# An antibody Fv at the helices and loop of SdhE

The starting design was an antibody Fv set across a short loop and its neighbouring helices on SdhE, an FAD assembly factor from a Gammaproteobacteria bacterium.

Target sequence: MTPEEERRRLAWQCRRGMLELDELLLTFLEKRYASLEPGLKGAFQNLLMERDPDLFQWLLERPASTPPPYADLVTLIRKKGNRQE

Starting Fv: VH: QVQLQQPGAELVKPGASVKLSCKASGYTFRFSTTHWVKQRPGRGLEWIGRISNYRGREKYNEKFKSKATLTVDKPSSTAYMQLSSLTSEDSAVYYCARYMFRDGRYREYWGQGTTVTVSS VL: QAVVTQESALTTSPGETVTLTCRSSTGDVSGVPIVNWVQEKPDHLFTGLIGGTSQRFPGVPARFSGSLIGNKAALTITGAQTEDEAIYFCALEGITYTVFGGGTKLTVL

Co-folded model of the target and the binder:
């Protein structure tokens, strides 16, 4: 799989239909994903396989409830340096 | 099944306002975003904007910022678009559309559209 | 803001392969670009076909495929059927906005 094909596949998986989730995930994919160490890239791909109620809780309502495999990643995704528009 | 219900038609006078509704059923309303689209013959589709059903955050196409106001009513699972200061240029079919991720798959749903006719 | 251009009309025959294209203007988009394809049939019946440039939505027949060809997005119908006669819109989806193309009227004779 080419890096470009991987980015398109991931962008598709980032689209959850909820504006606030889509903005966070797609902005992170655009701005930060390519520069992540391989472990964090893997964690991001695993995060996209999680259910929407969990993503909603971790990324939007209660980030402190995020389980250890995702805690650092969720902090990076929520960082204000990521553009939201 | 997921359904977006829109009234079929609205007849309005120039200078007035109209409020179009889009009632959603068959899914959890707050986990989705409602998009609004204008269609005129020969002009294709124009994206008006979208609104978060969770927090009511709007985003507008700049062309429509002074024309359209998007709102949601969570208890009734209904999204609204108000069009103000109507002119003949506003005569069109207006669709609501919704995207959701369900059962591991992205899905796209459209209402059947509301035909707005602006005439004196 | 990006301008999205499509062929205004194409004609094909049952069983033929036809490709519709979608070009974006250059230079304006800073987000992760994806292209979606939507089919409009009579009585304002819209059906999403392709998302993320190449991913078929559930229930869409396998004869529909999406790809990139050079600097254009493409919708290919392999083995067109008479029921595929419709208007096809592409949408360029940035992170926060959507731009539609003008639509391609496909005639299947």
């Amino acid at each position: 799989m080419t890096p470009e094909e991987e980015r398109r596949r991931l962008a598709w998986q980032c689209r959850r239909g909820m504006l606030e989730l889509d903005e966070l995930l797609l902005t992170f994919l655009e701005k930060r994903y390519a520069s992540l160490e391989p472990g964090l890239k893997g964690a991001f791909q695993n995060l996209l396989m999680e259910r929407d109620p969990d993503l909603f809780q971790w990324l939007l309502e209660r980030p402190a409830s995020t389980p250890p495999p995702y805690a650092d990643l969720v902090t990076l995704i929520r960082k204000k340096g990521n553009r939201q528009e | 099944q997921v359904q977006l219900q829109q009234p079929g038609a609205e007849l309005v006078k120039p200078g007035a306002s109209v409020k179009l509704s889009c009632k959603a059923s068959g899914y959890t309303f707050r986990f989705s975003t409602t998009h609004w689209v204008k269609q005129r013959p020969g002009r294709g589709l124009e994206w008006i904007g979208r609104i978060s059903n969770y927090r009511g955050r709007e985003k507008y196409n700049e062309k429509f910022k002074s024309k359209a106001t998007l709102t949601v009513d969570k208890p009734s699972s209904t999204a609204y678009m108000q069009l103000s200061s109507l002119t003949s240029e506003d005569s069109a079919v207006y669709y609501c559309a919704r995207y959701m991720f369900r059962d591991g798959r992205y899905r796209e749903y459209w209402g059947q559209g509301t035909t707005v006719t602006v005439s004196s | 803001q990006a301008v999205v251009t499509q062929e205004s009309a194409l004609t094909t025959s049952p069983g033929e392969t036809v490709t519709l294209t979608c070009r974006s203007s250059t230079g304006d988009v800073s987000g992760v670009p994806i292209v979606n394809w939507v089919q409009e049939k009579p009585d304002h019946l819209f059906t999403g076909l392709i998302g993320g440039t190449s991913q078929r939505f559930p229930g869409v027949p396998a004869r529909f495929s999406g790809s990139l060809i050079g600097n254009k997005a493409a919708l290919t119908i392999t083995g067109a059927q008479t029921e595929d006669e419709a208007i096809y819109f592409c949408a360029l989806e940035g992170i926060t906005y959507t731009v539609f193309g003008g639509g391609t009227k496909l005639t299947v004779l």

Numbering runs sequentially along each chain, and residues without a chain label belong to the target. The heavy chain covered the loop from Arg15 to Met18 and reached Leu19, Glu20, Glu23 and Phe56. The light chain lay against Arg8, Ala11, Trp12 and Arg15, extending to Glu23 and Leu26.

All structures and binding effects described here were computed, and none was measured. Each trial altered the best design so far, called the template.

## The Gly17 loop and its flanks

Trial 1 combined heavy-chain T33I with light-chain S30G and G94L, and predicted affinity fell sharply. Heavy-chain Thr33, in CDR-H1, had hydrogen-bonded to the backbone of Gly17 and Leu19, which an isoleucine side chain cannot do. The variant found no reliable binding position, so the cause remained uncertain.

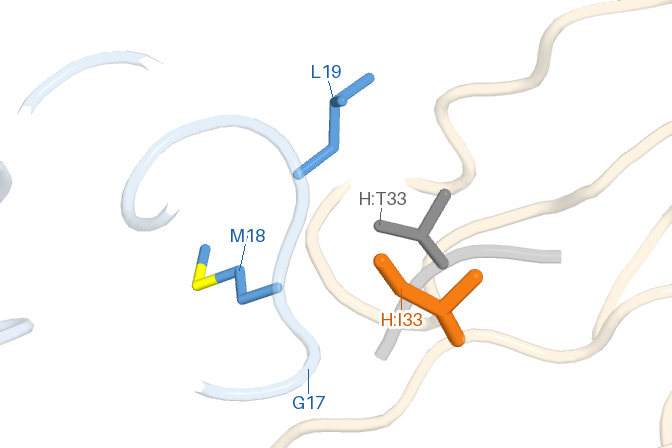
Heavy-chain T33I beside Gly17, Met18 and Leu19, with the old side chain gray, the new one orange and target residues blue. Dashes in these pictures mark polar contacts in a single prediction; the text counts only contacts that most of the models share.

In trial 2, heavy-chain T33N with light-chain E93D and I95L strengthened the modelled interaction. Heavy-chain Asn33 retained hydrogen bonds to Gly17 and Leu19 while nestling against Met18 and Leu19. In CDR-L3, light-chain Asp93 kept a backbone hydrogen bond to Arg15 without the former salt bridge, and light-chain Leu95 traded Leu26 for Asp22. All three were carried forward, their separate contributions unknown.

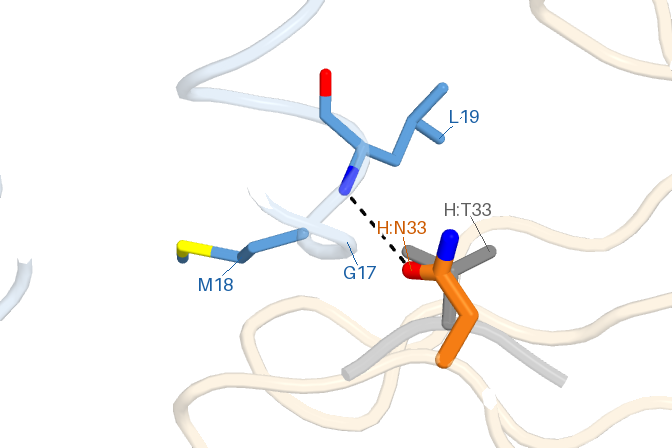
Heavy-chain T33N with Gly17, Met18 and Leu19.

## The Trp12 face and the loop beside it

Trial 3 introduced heavy-chain S32M and light-chain G51F and G52D, which were predicted to destabilize the complex severely. Light-chain Phe51, a framework residue, pressed against Trp12, but light-chain Ile34 and Gln55 lost that ring, suggesting that added bulk had displaced existing partners. The other two replacements only grazed the target.

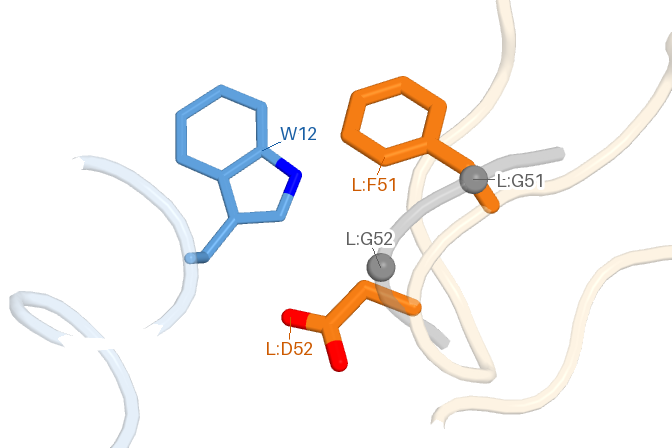
Light-chain G52D and G51F near Trp12.

With light-chain G31L, G52K and L95E in trial 4, predicted affinity dropped steeply. Light-chain Lys52, in CDR-L2, gained hydrogen bonds to Trp12 and Arg15, but light-chain Glu95 let go of Asp22 and Glu23, plausibly through charge repulsion. Heavy-chain contacts with Leu19 and Trp12 were also lost.

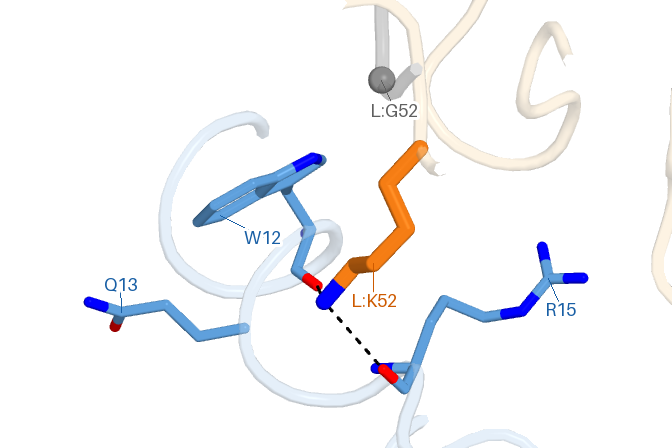
Light-chain G52K with Trp12, Gln13 and Arg15.

Trial 5 joined heavy-chain N33T to light-chain G52F and T96Y, leaving predicted affinity essentially unchanged. Heavy-chain Thr33 preserved hydrogen bonds to Gly17 and Leu19 but fitted less snugly. Light-chain Phe52 reached Trp12 and Arg15, and light-chain Tyr96 reached Leu19 and Glu23. Gains and losses may have cancelled, and the template stood.

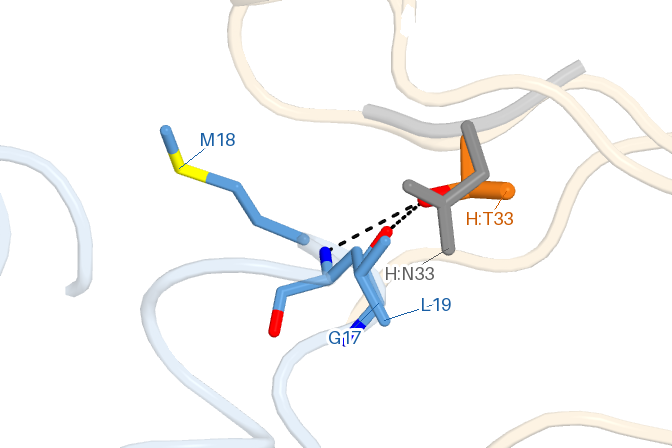
Heavy-chain N33T beside Gly17, Met18 and Leu19.

## CDR-H3 and the rim around Arg16

Heavy-chain S52K and F101L with light-chain L95T made the modelled interaction much weaker in trial 6. No dependable arrangement emerged to explain this. The substitutions did remove the heavy-chain Ser52 hydroxyl, which had bonded to Glu20, and the heavy-chain Phe101 ring, which had rested against Arg16 and Asp52.

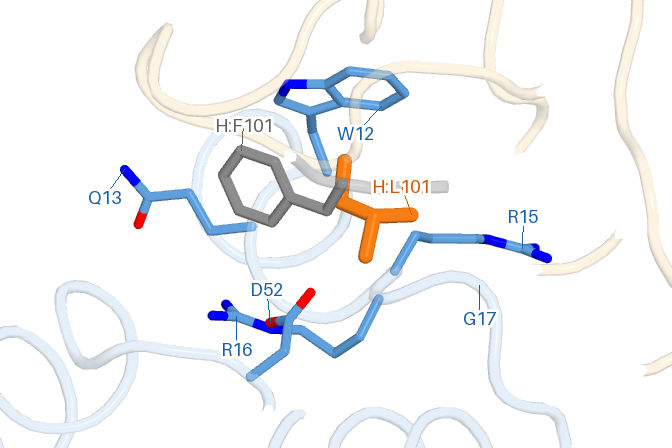
Heavy-chain F101L with Trp12, Gln13, Arg15, Arg16, Gly17 and Asp52.

Trial 7 tested heavy-chain F101V and Y106D with light-chain G31L, and the modelled interaction held about steady. Heavy-chain Val101 merely brushed Arg16, while heavy-chain Asp106 gave up Trp12. Both CDR-H3 aromatics therefore seemed dispensable, although the template was retained.

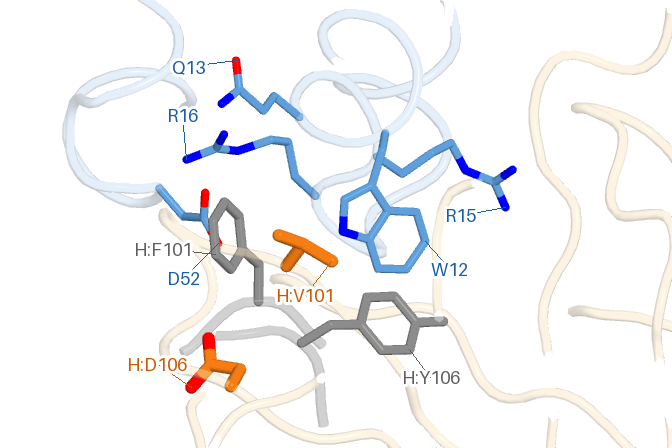
Heavy-chain F101V and Y106D near Trp12, Gln13, Arg15, Arg16 and Asp52.

Predicted affinity rose in trial 8, which brought together heavy-chain M100G and light-chain G31V and Q55N. Heavy-chain Met100 had scarcely met Arg16, and removing its side chain may have let CDR-H3 settle, since heavy-chain Phe101 now reached Trp12 and Gln13. Light-chain Asn55 stayed on Trp12, and light-chain Val31 had no lasting contact. The three entered the template together.

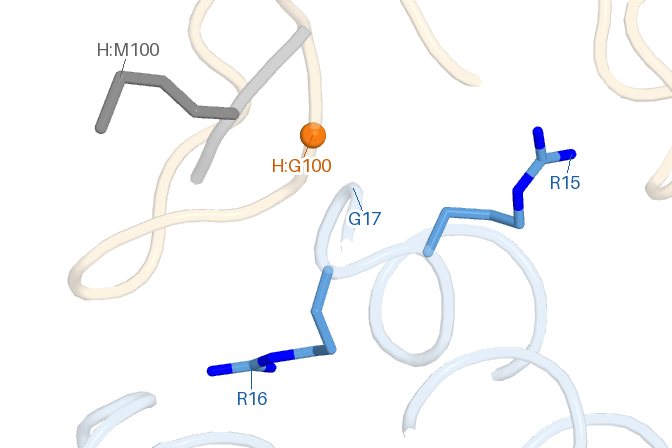
Heavy-chain M100G beside Arg15, Arg16 and Gly17.

## The heavy chain from Leu19 to Asp52

Trial 9, comprising heavy-chain N33Y, R55I and R102G, was predicted to destabilize the complex. Heavy-chain Tyr33 covered the loop and bonded to Asp22 but forfeited the hydrogen bonds to the Gly17 and Leu19 backbone. New contacts from heavy-chain Ile55 to Glu20 and heavy-chain Gly102 to Asp52 apparently did not compensate.

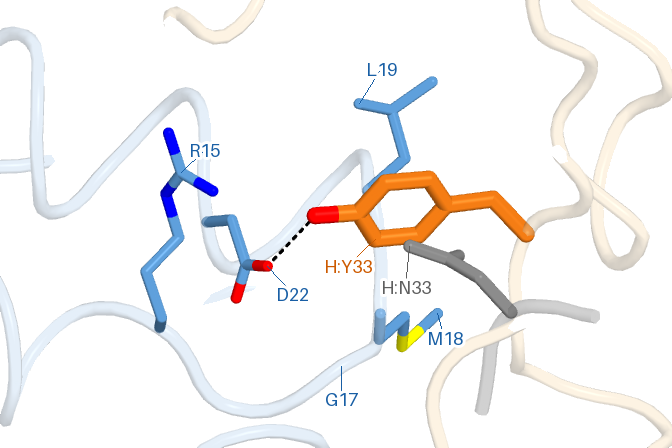
Heavy-chain N33Y with Arg15, Gly17, Met18, Leu19 and Asp22.

For heavy-chain N33T and S52T with light-chain G52I, in trial 10, predicted affinity fell a long way. The Fv shifted, heavy-chain Thr33 lost the loop hydrogen bonds, and heavy-chain Thr52 failed to bond to Glu20. Because N33T had been tolerated in trial 5, the other substitutions or their combination were likelier causes.

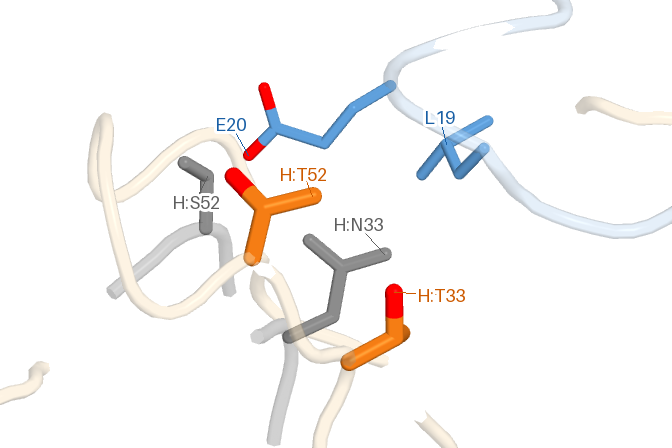
Heavy-chain N33T and S52T near Leu19 and Glu20, with the old binder laid onto the new pose.

Trial 11 combined heavy-chain F101N with light-chain V29F and G94D, and the modelled interaction grew stronger. Heavy-chain Asn101 exchanged broad aromatic contact and a backbone bond to Arg15 for a hydrogen bond to Asp52, a natural partner for an amide. Light-chain Phe29 made no stable contact, and light-chain Asp94 only skimmed Arg15, where the glycine had hydrogen-bonded. The contacts did not fully explain the gain, and all three were kept.

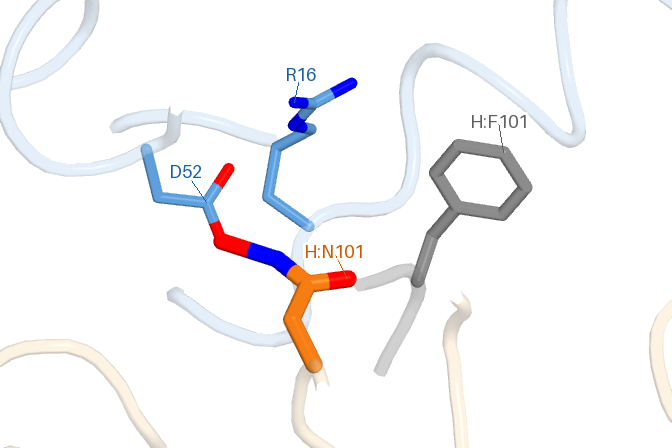
Heavy-chain F101N near Arg16 and Asp52, with the old binder laid onto the new pose.

## The acidic helix and Arg15

In trial 12, heavy-chain S52R with light-chain I34Q and G52Y was predicted to destabilize the complex greatly. Heavy-chain Arg52 formed a salt bridge with Glu23, but the serine's bond to Glu20 disappeared and neighbouring contacts loosened, suggesting crowding in CDR-H2. Light-chain Gln34 surrendered the isoleucine's hold on Trp12 and Arg15, both of which light-chain Tyr52 now touched.

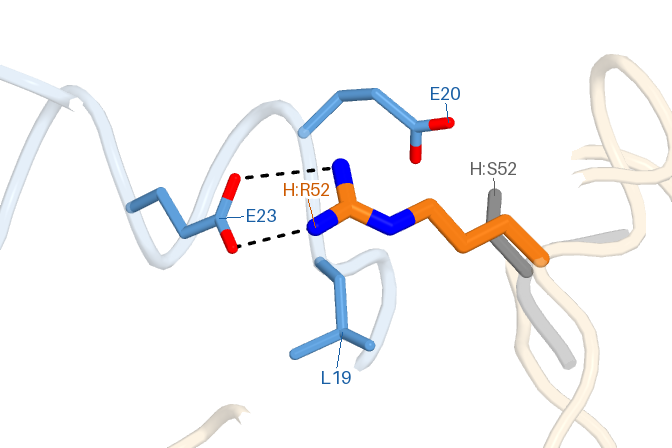
Heavy-chain S52R with Leu19, Glu20 and Glu23.

The modelled interaction weakened in trial 13, with heavy-chain Y106V and light-chain D93Y and L95R. Light-chain Asp93 had regained a salt bridge to Arg15 in the template, and tyrosine could only lean against that residue. Light-chain Arg95 reached Thr27 and Glu30 but abandoned Arg15, Asp22 and Glu23. Neither heavy-chain Tyr106 nor its replacement engaged the target.

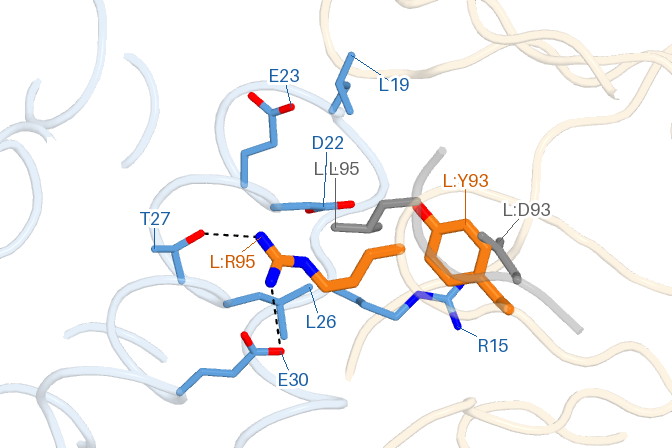
Light-chain L95R and D93Y with Arg15, Leu19, Asp22, Glu23, Leu26, Thr27 and Glu30.

Trial 14 made heavy-chain N33S and R57K with light-chain V31G, lowering predicted affinity. Heavy-chain Ser33 held Gly17 but lost Leu19, and heavy-chain Lys57 did not reproduce the arginine's salt bridge to Glu23. Light-chain Val31 had by then settled against Arg7 and Ala11, which glycine hardly reached. Each shorter replacement gave up some contact.

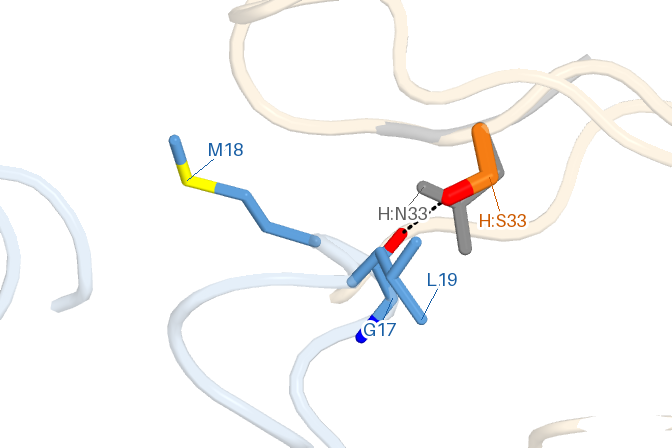
Heavy-chain N33S beside Gly17, Met18 and Leu19.

## Around Trp12, Leu19 and Phe56

Heavy-chain R50G and G100A with light-chain N55R gave a weaker modelled interaction in trial 15. Light-chain Arg55 maintained contact with Trp12, and heavy-chain position 100 stayed clear of the target. The most visible loss, and a possible cause, was the cover that heavy-chain Arg50 had given the hydrophobic Leu19.

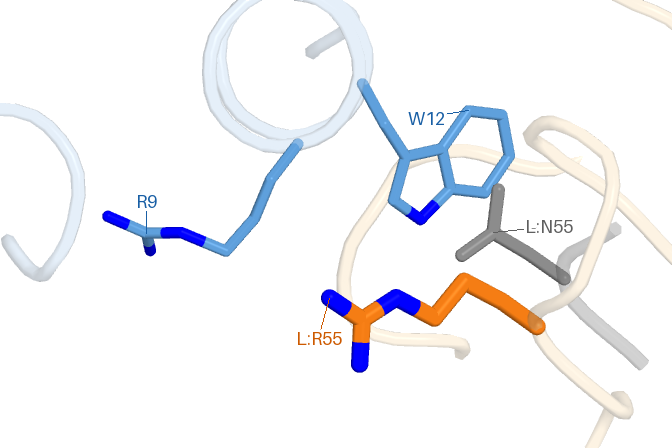
Light-chain N55R near Arg9 and Trp12.

Trial 16 carried heavy-chain S32I, S52E and Y106L, and predicted affinity plunged. Heavy-chain Glu52 put a negative charge beside Glu20 in place of a hydrogen bond, while heavy-chain Asn33 lost Leu19. Repulsion plausibly added to the cost of replacing the small serine. Heavy-chain Ile32 only grazed Gly17, though heavy-chain Leu106 gained Trp12.

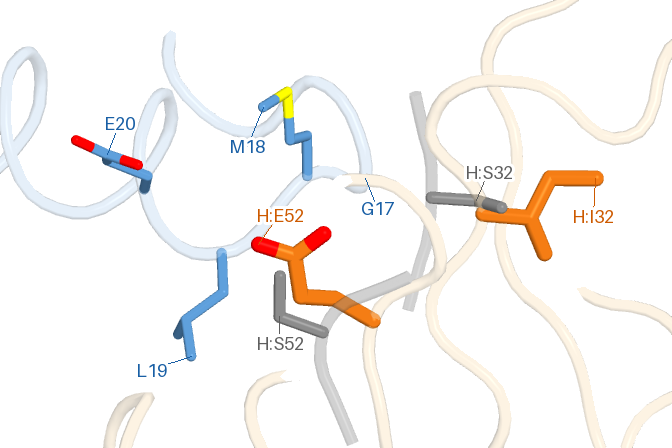
Heavy-chain S52E and S32I with Gly17, Met18, Leu19 and Glu20.

In trial 17, heavy-chain F31V with light-chain F57D and D93Y made the modelled interaction far weaker. Heavy-chain Val31 kept Met18 and Phe56 but exchanged Pro53 for Asp52. Light-chain Asp57 left Trp12, and light-chain Tyr93 lost both polar links to Arg15. Several separate footholds had thus been disturbed at once.

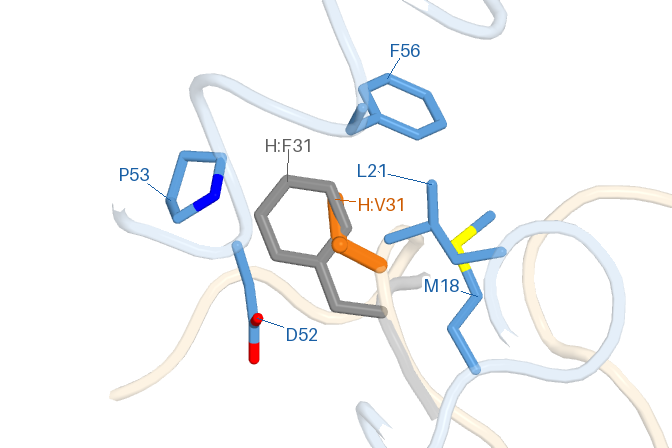
Heavy-chain F31V among Met18, Leu21, Asp52, Pro53 and Phe56.

## What the target asks of a binder

The best design came from trial 11 and accumulated the substitutions of trials 2, 8 and 11. Its predicted affinity was far above that of the starting Fv, with moderate confidence in the modelled interface.

Final Fv: VH: QVQLQQPGAELVKPGASVKLSCKASGYTFRFSNTHWVKQRPGRGLEWIGRISNYRGREKYNEKFKSKATLTVDKPSSTAYMQLSSLTSEDSAVYYCARYGNRDGRYREYWGQGTTVTVSS VL: QAVVTQESALTTSPGETVTLTCRSSTGDFSVVPIVNWVQEKPDHLFTGLIGGTSNRFPGVPARFSGSLIGNKAALTITGAQTEDEAIYFCALDDLTYTVFGGGTKLTVL

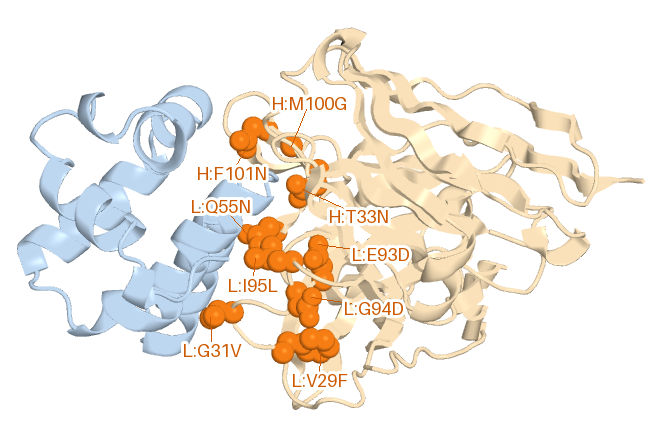
The final complex, with the target pale blue, the binder pale orange and side chains differing from the start as orange spheres.

Since substitutions always came in groups, preferences at single positions remained inferences. On the heavy chain, the predictions favored a compact polar residue at position 33, notably asparagine, for the Gly17 and Leu19 backbone, and serine at 52 for Glu20. They also favored keeping heavy-chain Arg50 over Leu19, Arg57 paired with Glu23, and Phe31 and Tyr54 against Met18 and Phe56. Heavy-chain Gly100 and Asn101 suited the rim, where aromatic bulk appeared unnecessary.

On the light chain, the predictions favored Asp93 facing Arg15, the nonpolar Ile34 and Phe57 around Trp12, valine at 31 near Ala11, and leucine at 95 along the acidic helix. They disfavored any tested replacement of heavy-chain Ser52, a charge at light-chain position 95, and tyrosine at light-chain position 93. Extra contacts generally brought no predicted benefit when they came at the expense of the loop's backbone hydrogen bonds or the existing partners of Trp12 and Arg15.